Recognition of an ATP synthase epsilon subunit by a nanobody

This site on the ATP synthase F1 epsilon subunit from Katanobacteria mixes hydrophobic side chains, carried on beta strands, with arginines, a lysine and a glutamate. A binder, here a 120-residue nanobody, must cover nonpolar surface while leaving charged groups either paired or in water.

Target sequence: MKSNPITDHLEVTVRSRDKNYFTGRALSISSQNAKGPFDILPMHANFITLLTSNVTIKKETGEEQIVKIEKGVLRVMSGKVDVFVESLA

Starting nanobody: QVQLQESGGGLVQPGGSLRLSCAASGSTSSIFLMGWYRQAPGKQREQVATIFRSGSILYADSVKGRFTISRDNAKNTVYLQMNSLKPEDTAVYYCNAIWGRGLSDAAESWGQGTQVTVSS

Predicted structure:
Amino acid sequence: MKSNPITDHLEVTVRSRDKNYFTGRALSISSQNAKGPFDILPMHANFITLLTSNVTIKKETGEEQIVKIEKGVLRVMSGKVDVFVESLA
Amino acid sequence: QVQLQESGGGLVQPGGSLRLSCAASGSTSSIFLMGWYRQAPGKQREQVATIFRSGSILYADSVKGRFTISRDNAKNTVYLQMNSLKPEDTAVYYCNAIWGRGLSDAAESWGQGTQVTVSS
Repeated sequence: MKSNPITDHLEVTVRSRDKNYFTGRALSISSQNAKGPFDILPMHANFITLLTSNVTIKKETGEEQIVKIEKGVLRVMSGKVDVFVESLA
Repeated sequence: QVQLQESGGGLVQPGGSLRLSCAASGSTSSIFLMGWYRQAPGKQREQVATIFRSGSILYADSVKGRFTISRDNAKNTVYLQMNSLKPEDTAVYYCNAIWGRGLSDAAESWGQGTQVTVSS
């Protein structure tokens, strides 16, 4: 028997200077960088990228939330996803 | 390709102040953000203050109103002015930078850390 890391969900925080857009569990995070669209799932390797499009959060309920952003930074570390929204203009 | 050098940590009494500095070198024009994290014994490393290239700033709720991040672009240096220090601010403080290595590729750099101890 192996201990499971957090493998059935992501722990997600999406926020800007002035607003917390989401904090909680998600099944996946989707967005785009300069190379194109990508998805983050619970077992995703550590990853840092510059976001060029909206962030879609697939919640544990199956509902999707779209956070509209111009620029931001996404960091994945051991099942935790932090999105730092730099804000619009 | 981005290197970070912290300074300014030390021992201070509750209510006191310290100013941390972090000088960046190397590919500094590629830096998108710099900032500070801290890690107390037995705790996870947590974000404290971040400043984007645009000038936007993000603070942890626990330090708002007490800590101020600022930047000197000529020296490629960010500062963390820490006022009204509390024992719970005791931690190793790490400078952090996220910088670009191409179209979509980014990397993270960390300093070696500087100890801040708040105790009587």

Every structure and outcome below is a computed prediction, not a laboratory measurement. Numbering is sequential along each chain, with no antibody scheme, and residues belong to the nanobody unless marked as the target's. Each variant is made from the best design so far, the incumbent.

1. L58I alters a CDR2 leucine that rests against target R15, R17 and F84. With this substitution, the starting design is predicted to be outperformed. I58 meets target S16 and F84. In the framework, Q47 trades its hydrogen bond to target R15 for contact with target F84, and D61 forms a salt bridge to that arginine, although K64 brings a like charge near. Beta branching may seat this region better. The substitution is kept.

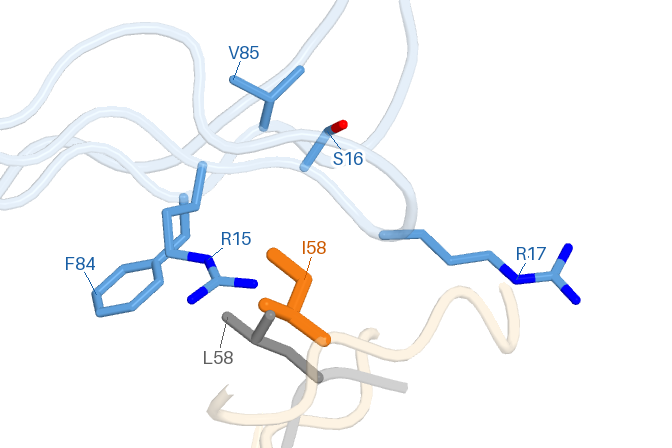
L58I beside target R15, S16, R17 and F84, with the old side chain gray, the new one orange and target residues blue. These views use one predicted model apiece and draw its polar contacts as dashes; the discussion ignores those that don't recur across predictions.

2. F52Y+S104E+A106Y changes a CDR2 ring lying on target F84, V85 and E86, and two CDR3 residues touching target N33, K35, I48 and T49. The nanobody carrying them is predicted to underperform the incumbent by far. It has no reliable modelled placement, so contacts cannot identify the cause.

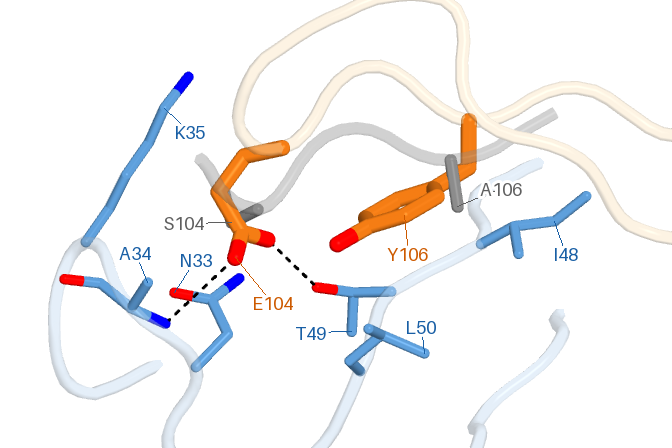
S104E+A106Y near target N33, K35, I48 and T49.

3. L33Q+F52P replaces the CDR1 leucine against target V73 and the ring over target F84 to E86. There is reason to expect much weaker binding. No dependable arrangement emerges. Losing two hydrophobic contacts could be responsible, as could proline's backbone constraint.

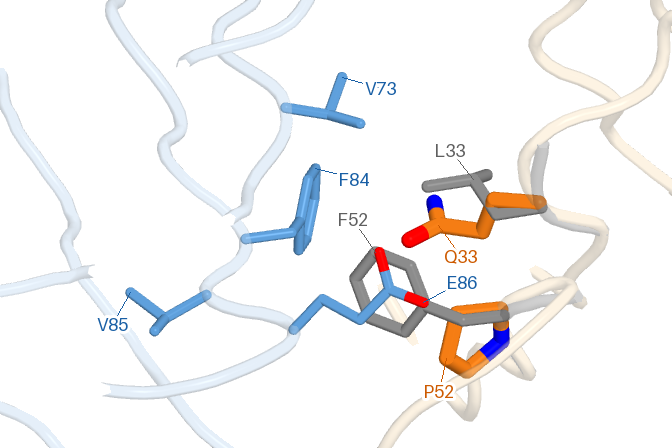
L33Q+F52P laid onto the earlier design's pose, near target V73, F84, V85 and E86.

4. F32Y+F52R changes the CDR1 phenylalanine on target L50 and the CDR2 phenylalanine on target F84 to E86. Predicted affinity sinks far below the incumbent's, again without a trustworthy pose. Replacement of F52, shared with variants 2 and 3, is the common suspect, though none isolates it.

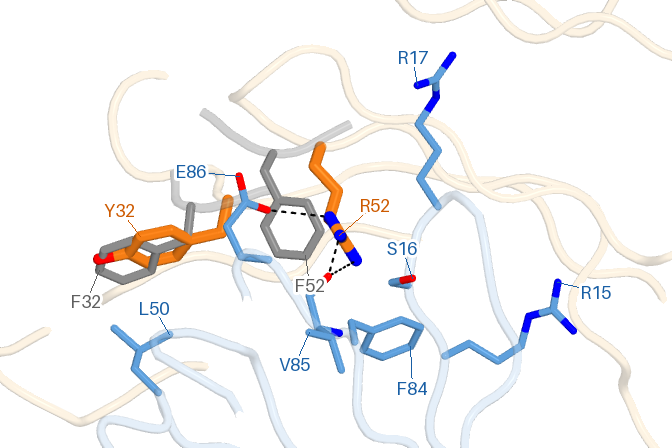
F32Y+F52R near target R15, L50, F84 and E86.

5. L103P+A107S alters CDR3, where L103 contacts target A34 and A107 grazes target I48. Judged against the incumbent, the modelled hold is firmer. The new residues only brush those same partners, so contacts do not explain the gain; proline may help preorganize the loop. Both substitutions are kept.

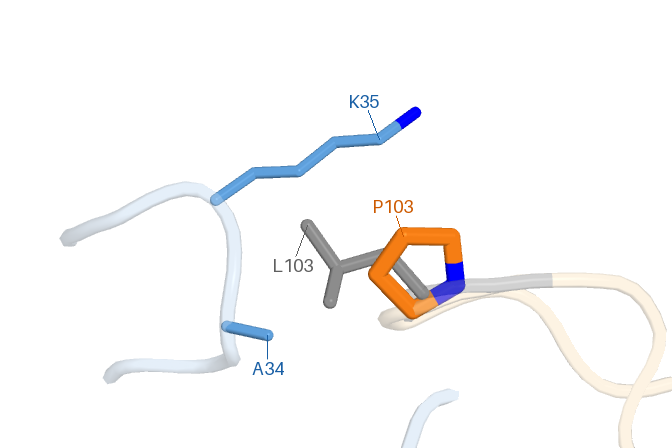
L103P near target A34 and K35.

6. F32Y+S56T changes the ring on target L50 and a CDR2 serine hydrogen-bonded to the backbone of target E86. If both go ahead, the incumbent is expected to be outperformed. Both interactions persist, and T56 also presses against target E86, while F52 loses target V85. Threonine's extra methyl may improve the fit, but the tyrosine could contribute too. Both carry forward.

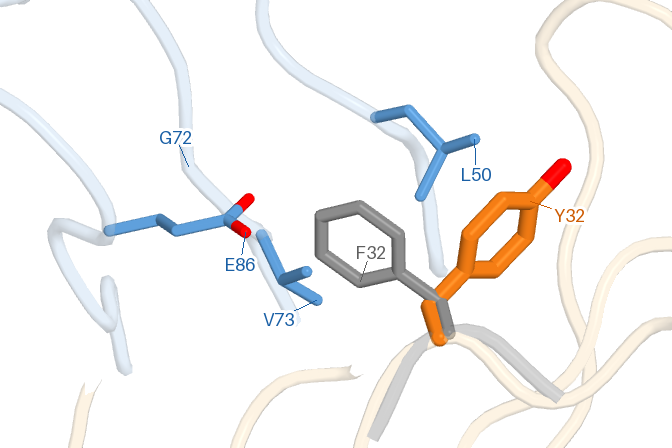
F32Y near target L50, V73 and E86.

7. Y32P+A106N replaces residues lying against target L50 and I48, respectively. This nanobody is predicted to underperform the incumbent. P32 makes no lasting contact, and N106 only skims target I48 to L50. Hydrogen bonds from T56 to target E86 and from S104 to target T49 disappear. These losses plausibly outweigh the packing gained elsewhere.

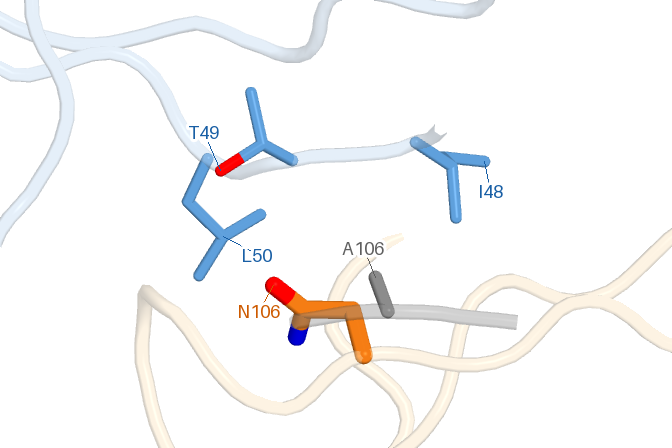
A106N near target I48, T49 and L50.

8. S54F replaces a CDR2 serine hydrogen-bonded to target E86. The substitution is expected to weaken binding. F54 scarcely reaches the glutamate, and its ring cannot replace the hydroxyl's bond, suggesting that a small donor suits this acidic partner.

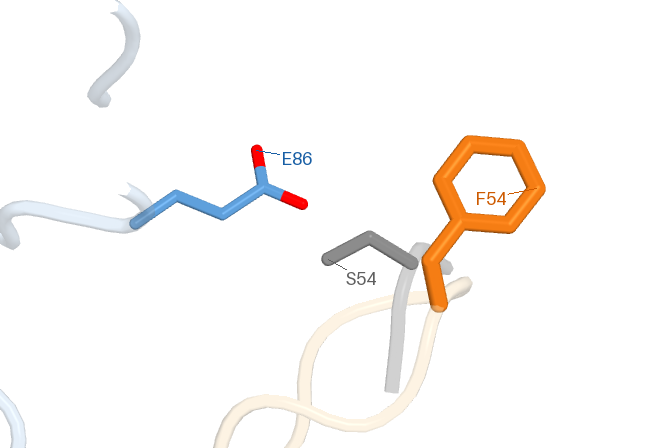
S54F beside target E86.

9. S54D+I58L changes that same partner of target E86 and the isoleucine against target R15, S16 and F84. Computed affinity falls far below the incumbent's. D54 merely grazes target E86, L88 and A89, T56 loses its contacts with that glutamate, and L58 retains only target F84. Repulsion between carboxylates probably compounds the reversal of the first substitution.

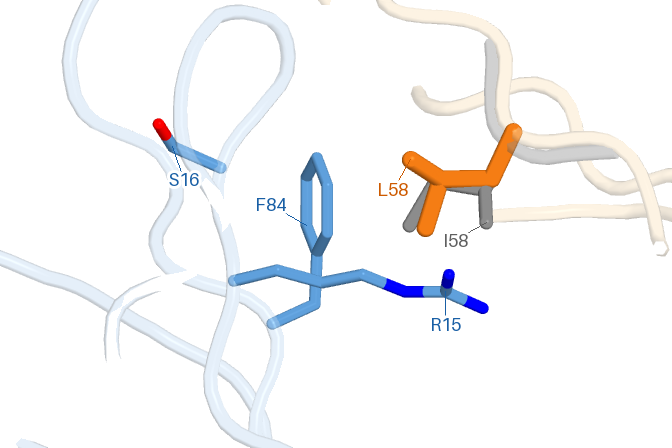
I58L near target R15, S16 and F84, with the old binder laid onto the new pose.

10. I57T+R101L+G102S alters a CDR2 residue that brushes target R17 and two CDR3 residues without stable target contacts. Against the incumbent, the predicted hold is firmer. The new residues remain peripheral, but the P103 backbone now hydrogen-bonds to target T49 and L50, and F52 regains target V85. Hydrogen bonds from Y37 to target R75 and from T56 to target E86 are lost. The benefit may be indirect, through the shape of CDR3. All three are kept.

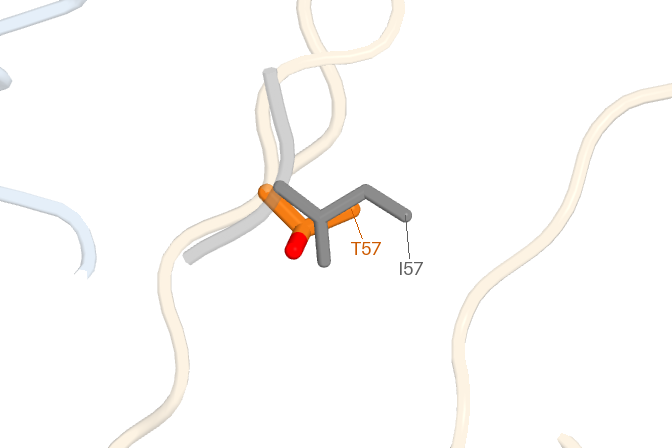
I57T, with no target residue close enough to draw.

11. F52L+T57S+D105Y changes the ring on target F84 to E86, a threonine skimming target R17, and a CDR3 aspartate skimming target I48 and T49. If these go ahead, the incumbent is predicted to remain much the better binder. L52 keeps only target E86, while Y105 reaches target F47, and L33 and T50 meet target F84. These additions apparently cannot replace the broad aromatic contact, though the substitutions are not separated.

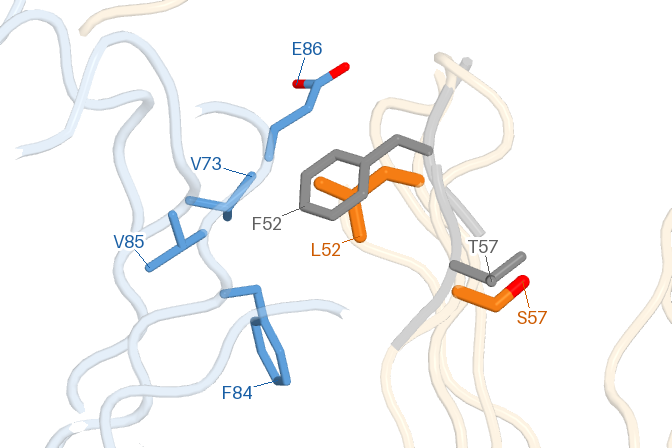
F52L+T57S near target V73, F84, V85 and E86.

12. Y32F+I58F alters the tyrosine on target L50 and the isoleucine on target R15, S16 and F84. The resulting nanobody is predicted to underperform the incumbent severely. Both positions keep their partners, and Y37 regains its bond to target R75, but F52, I98 and E108 lose packing against target V85, V73 and R75, respectively. A bulkier residue 58 may shift the interface, although the missing hydroxyl could also matter.

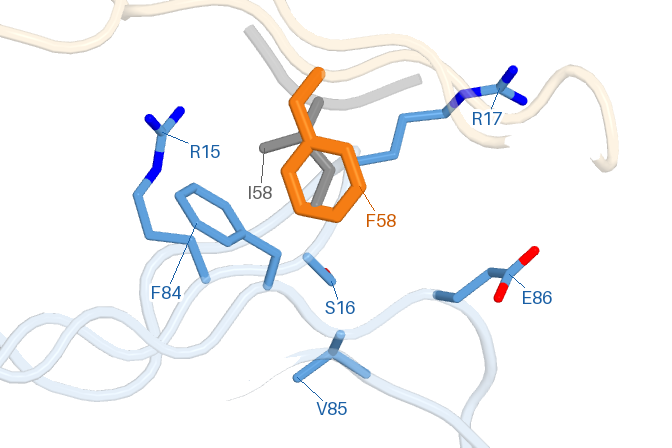
I58F near target R15, S16 and F84.

13. W99Y replaces a CDR3 tryptophan with no persistent target contact. There is reason to expect binding of about the same strength. Y99 likewise stays unengaged, which probably explains the tolerance. The incumbent stays.

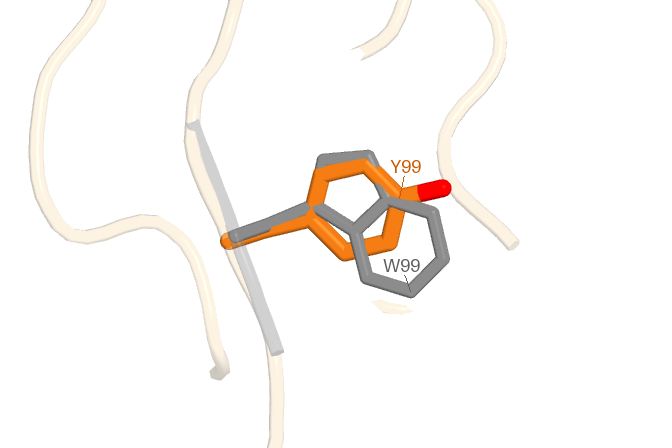
W99Y, with no target residue close enough to draw.

14. Y59P+P103T+S104A changes three residues that hydrogen-bond through their backbones: Y59 to target R15, P103 to target T49 and L50, and S104 to target T49. Predicted affinity stays about level with the incumbent's. T103 and A104 preserve their bonds, consistent with recognition through the main chain. P59 loses its bond and I98 loses target V73, without evident net cost. Nothing is carried forward.

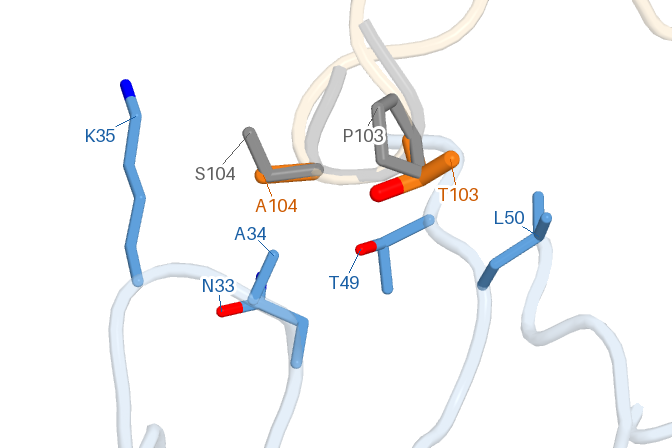
P103T+S104A near target K35, T49 and L50.

15. T28V alters a CDR1 threonine that does not steadily touch the target. The modelled hold is neither appreciably firmer nor looser. V28 also lacks a partner, so exchanging hydroxyl for methyl presumably matters little. The incumbent stays.

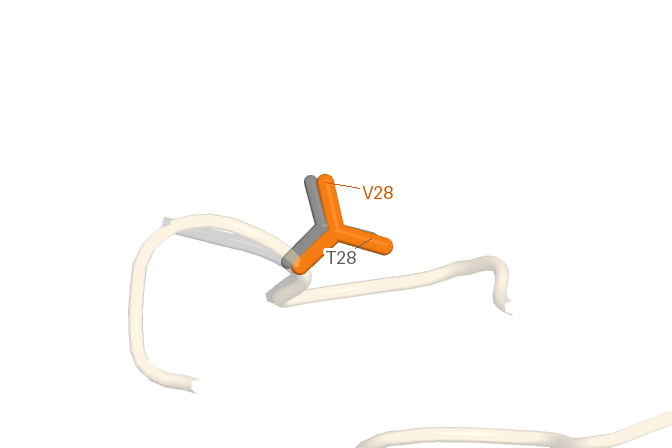
T28V, with no target residue close enough to draw.

16. T28V+G100L pairs that substitution with one at a CDR3 glycine, also without a steady partner. With both in place, the incumbent is expected to be roughly matched. L100 reaches target L50, while Y32 gains target V73 and a hydrogen bond to target E86. However, P103 loses its backbone bonds and F52 loses target V85. Gains and losses may cancel, and neither substitution is kept.

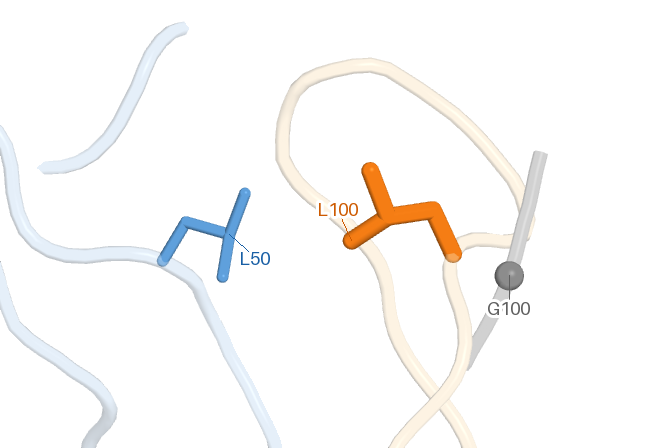
G100L, from the double variant, beside target L50.

17. G100L alone replaces the same unengaged glycine. This nanobody is predicted to roughly match the incumbent, which stays. The same contacts are exchanged as in variant 16, tying that rearrangement to the leucine.

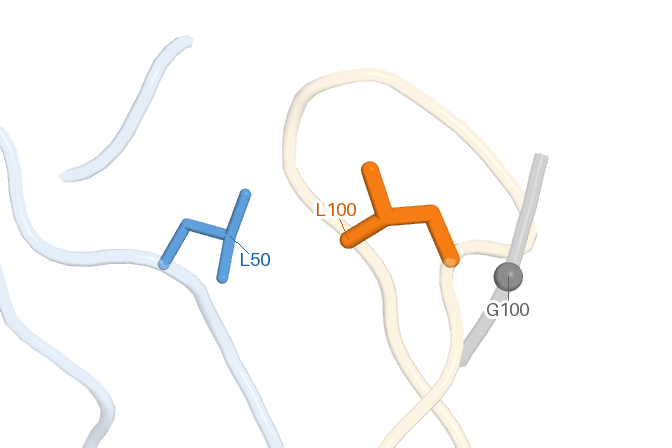
G100L beside target L50.

The best design is variant 10, carrying F32Y+S56T+I57T+I58 in place of L58, together with R101L+G102S+L103P+A107S. It has a confidently modelled interface and is predicted to bind far better than the start.

Final sequence: QVQLQESGGGLVQPGGSLRLSCAASGSTSSIYLMGWYRQAPGKQREQVATIFRSGTTIYADSVKGRFTISRDNAKNTVYLQMNSLKPEDTAVYYCNAIWGLSPSDASESWGQGTQVTVSS

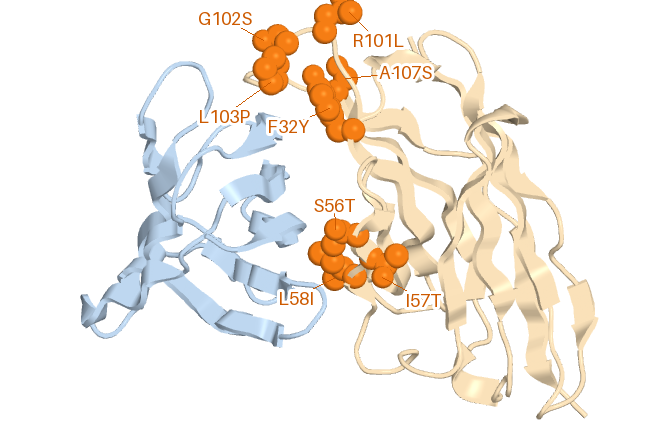
The final complex, with the target pale blue, the nanobody pale orange and side chains that differ from the start as orange spheres.

For this target, the predictions favor a CDR2 that combines hydrophobic cover with a small donor: phenylalanine at 52 over target F84 to E86, isoleucine at 58 against target R15, S16 and F84, and serine at 54 bonded to target E86, with T56 alongside. Single substitutions support the choices at 54 and 58, whereas the case for F52 rests on combinations. Y32, L33, I98 and a small residue at 106 cover target L50, V73 and I48. The CDR3 backbone bonds to target I48 through L50 and tolerates some side-chain variation at 103 and 104, while acidic D61 and E108 pair with target R15 and R75.

The predictions disfavor replacing F52, putting a large ring or an acid at 54, and using leucine or phenylalanine at 58. Proline at 32 and larger residues at 106 are also suspect, though seen only in combination. The changes tried at 28, 99 and 100 offer no clear predicted gain.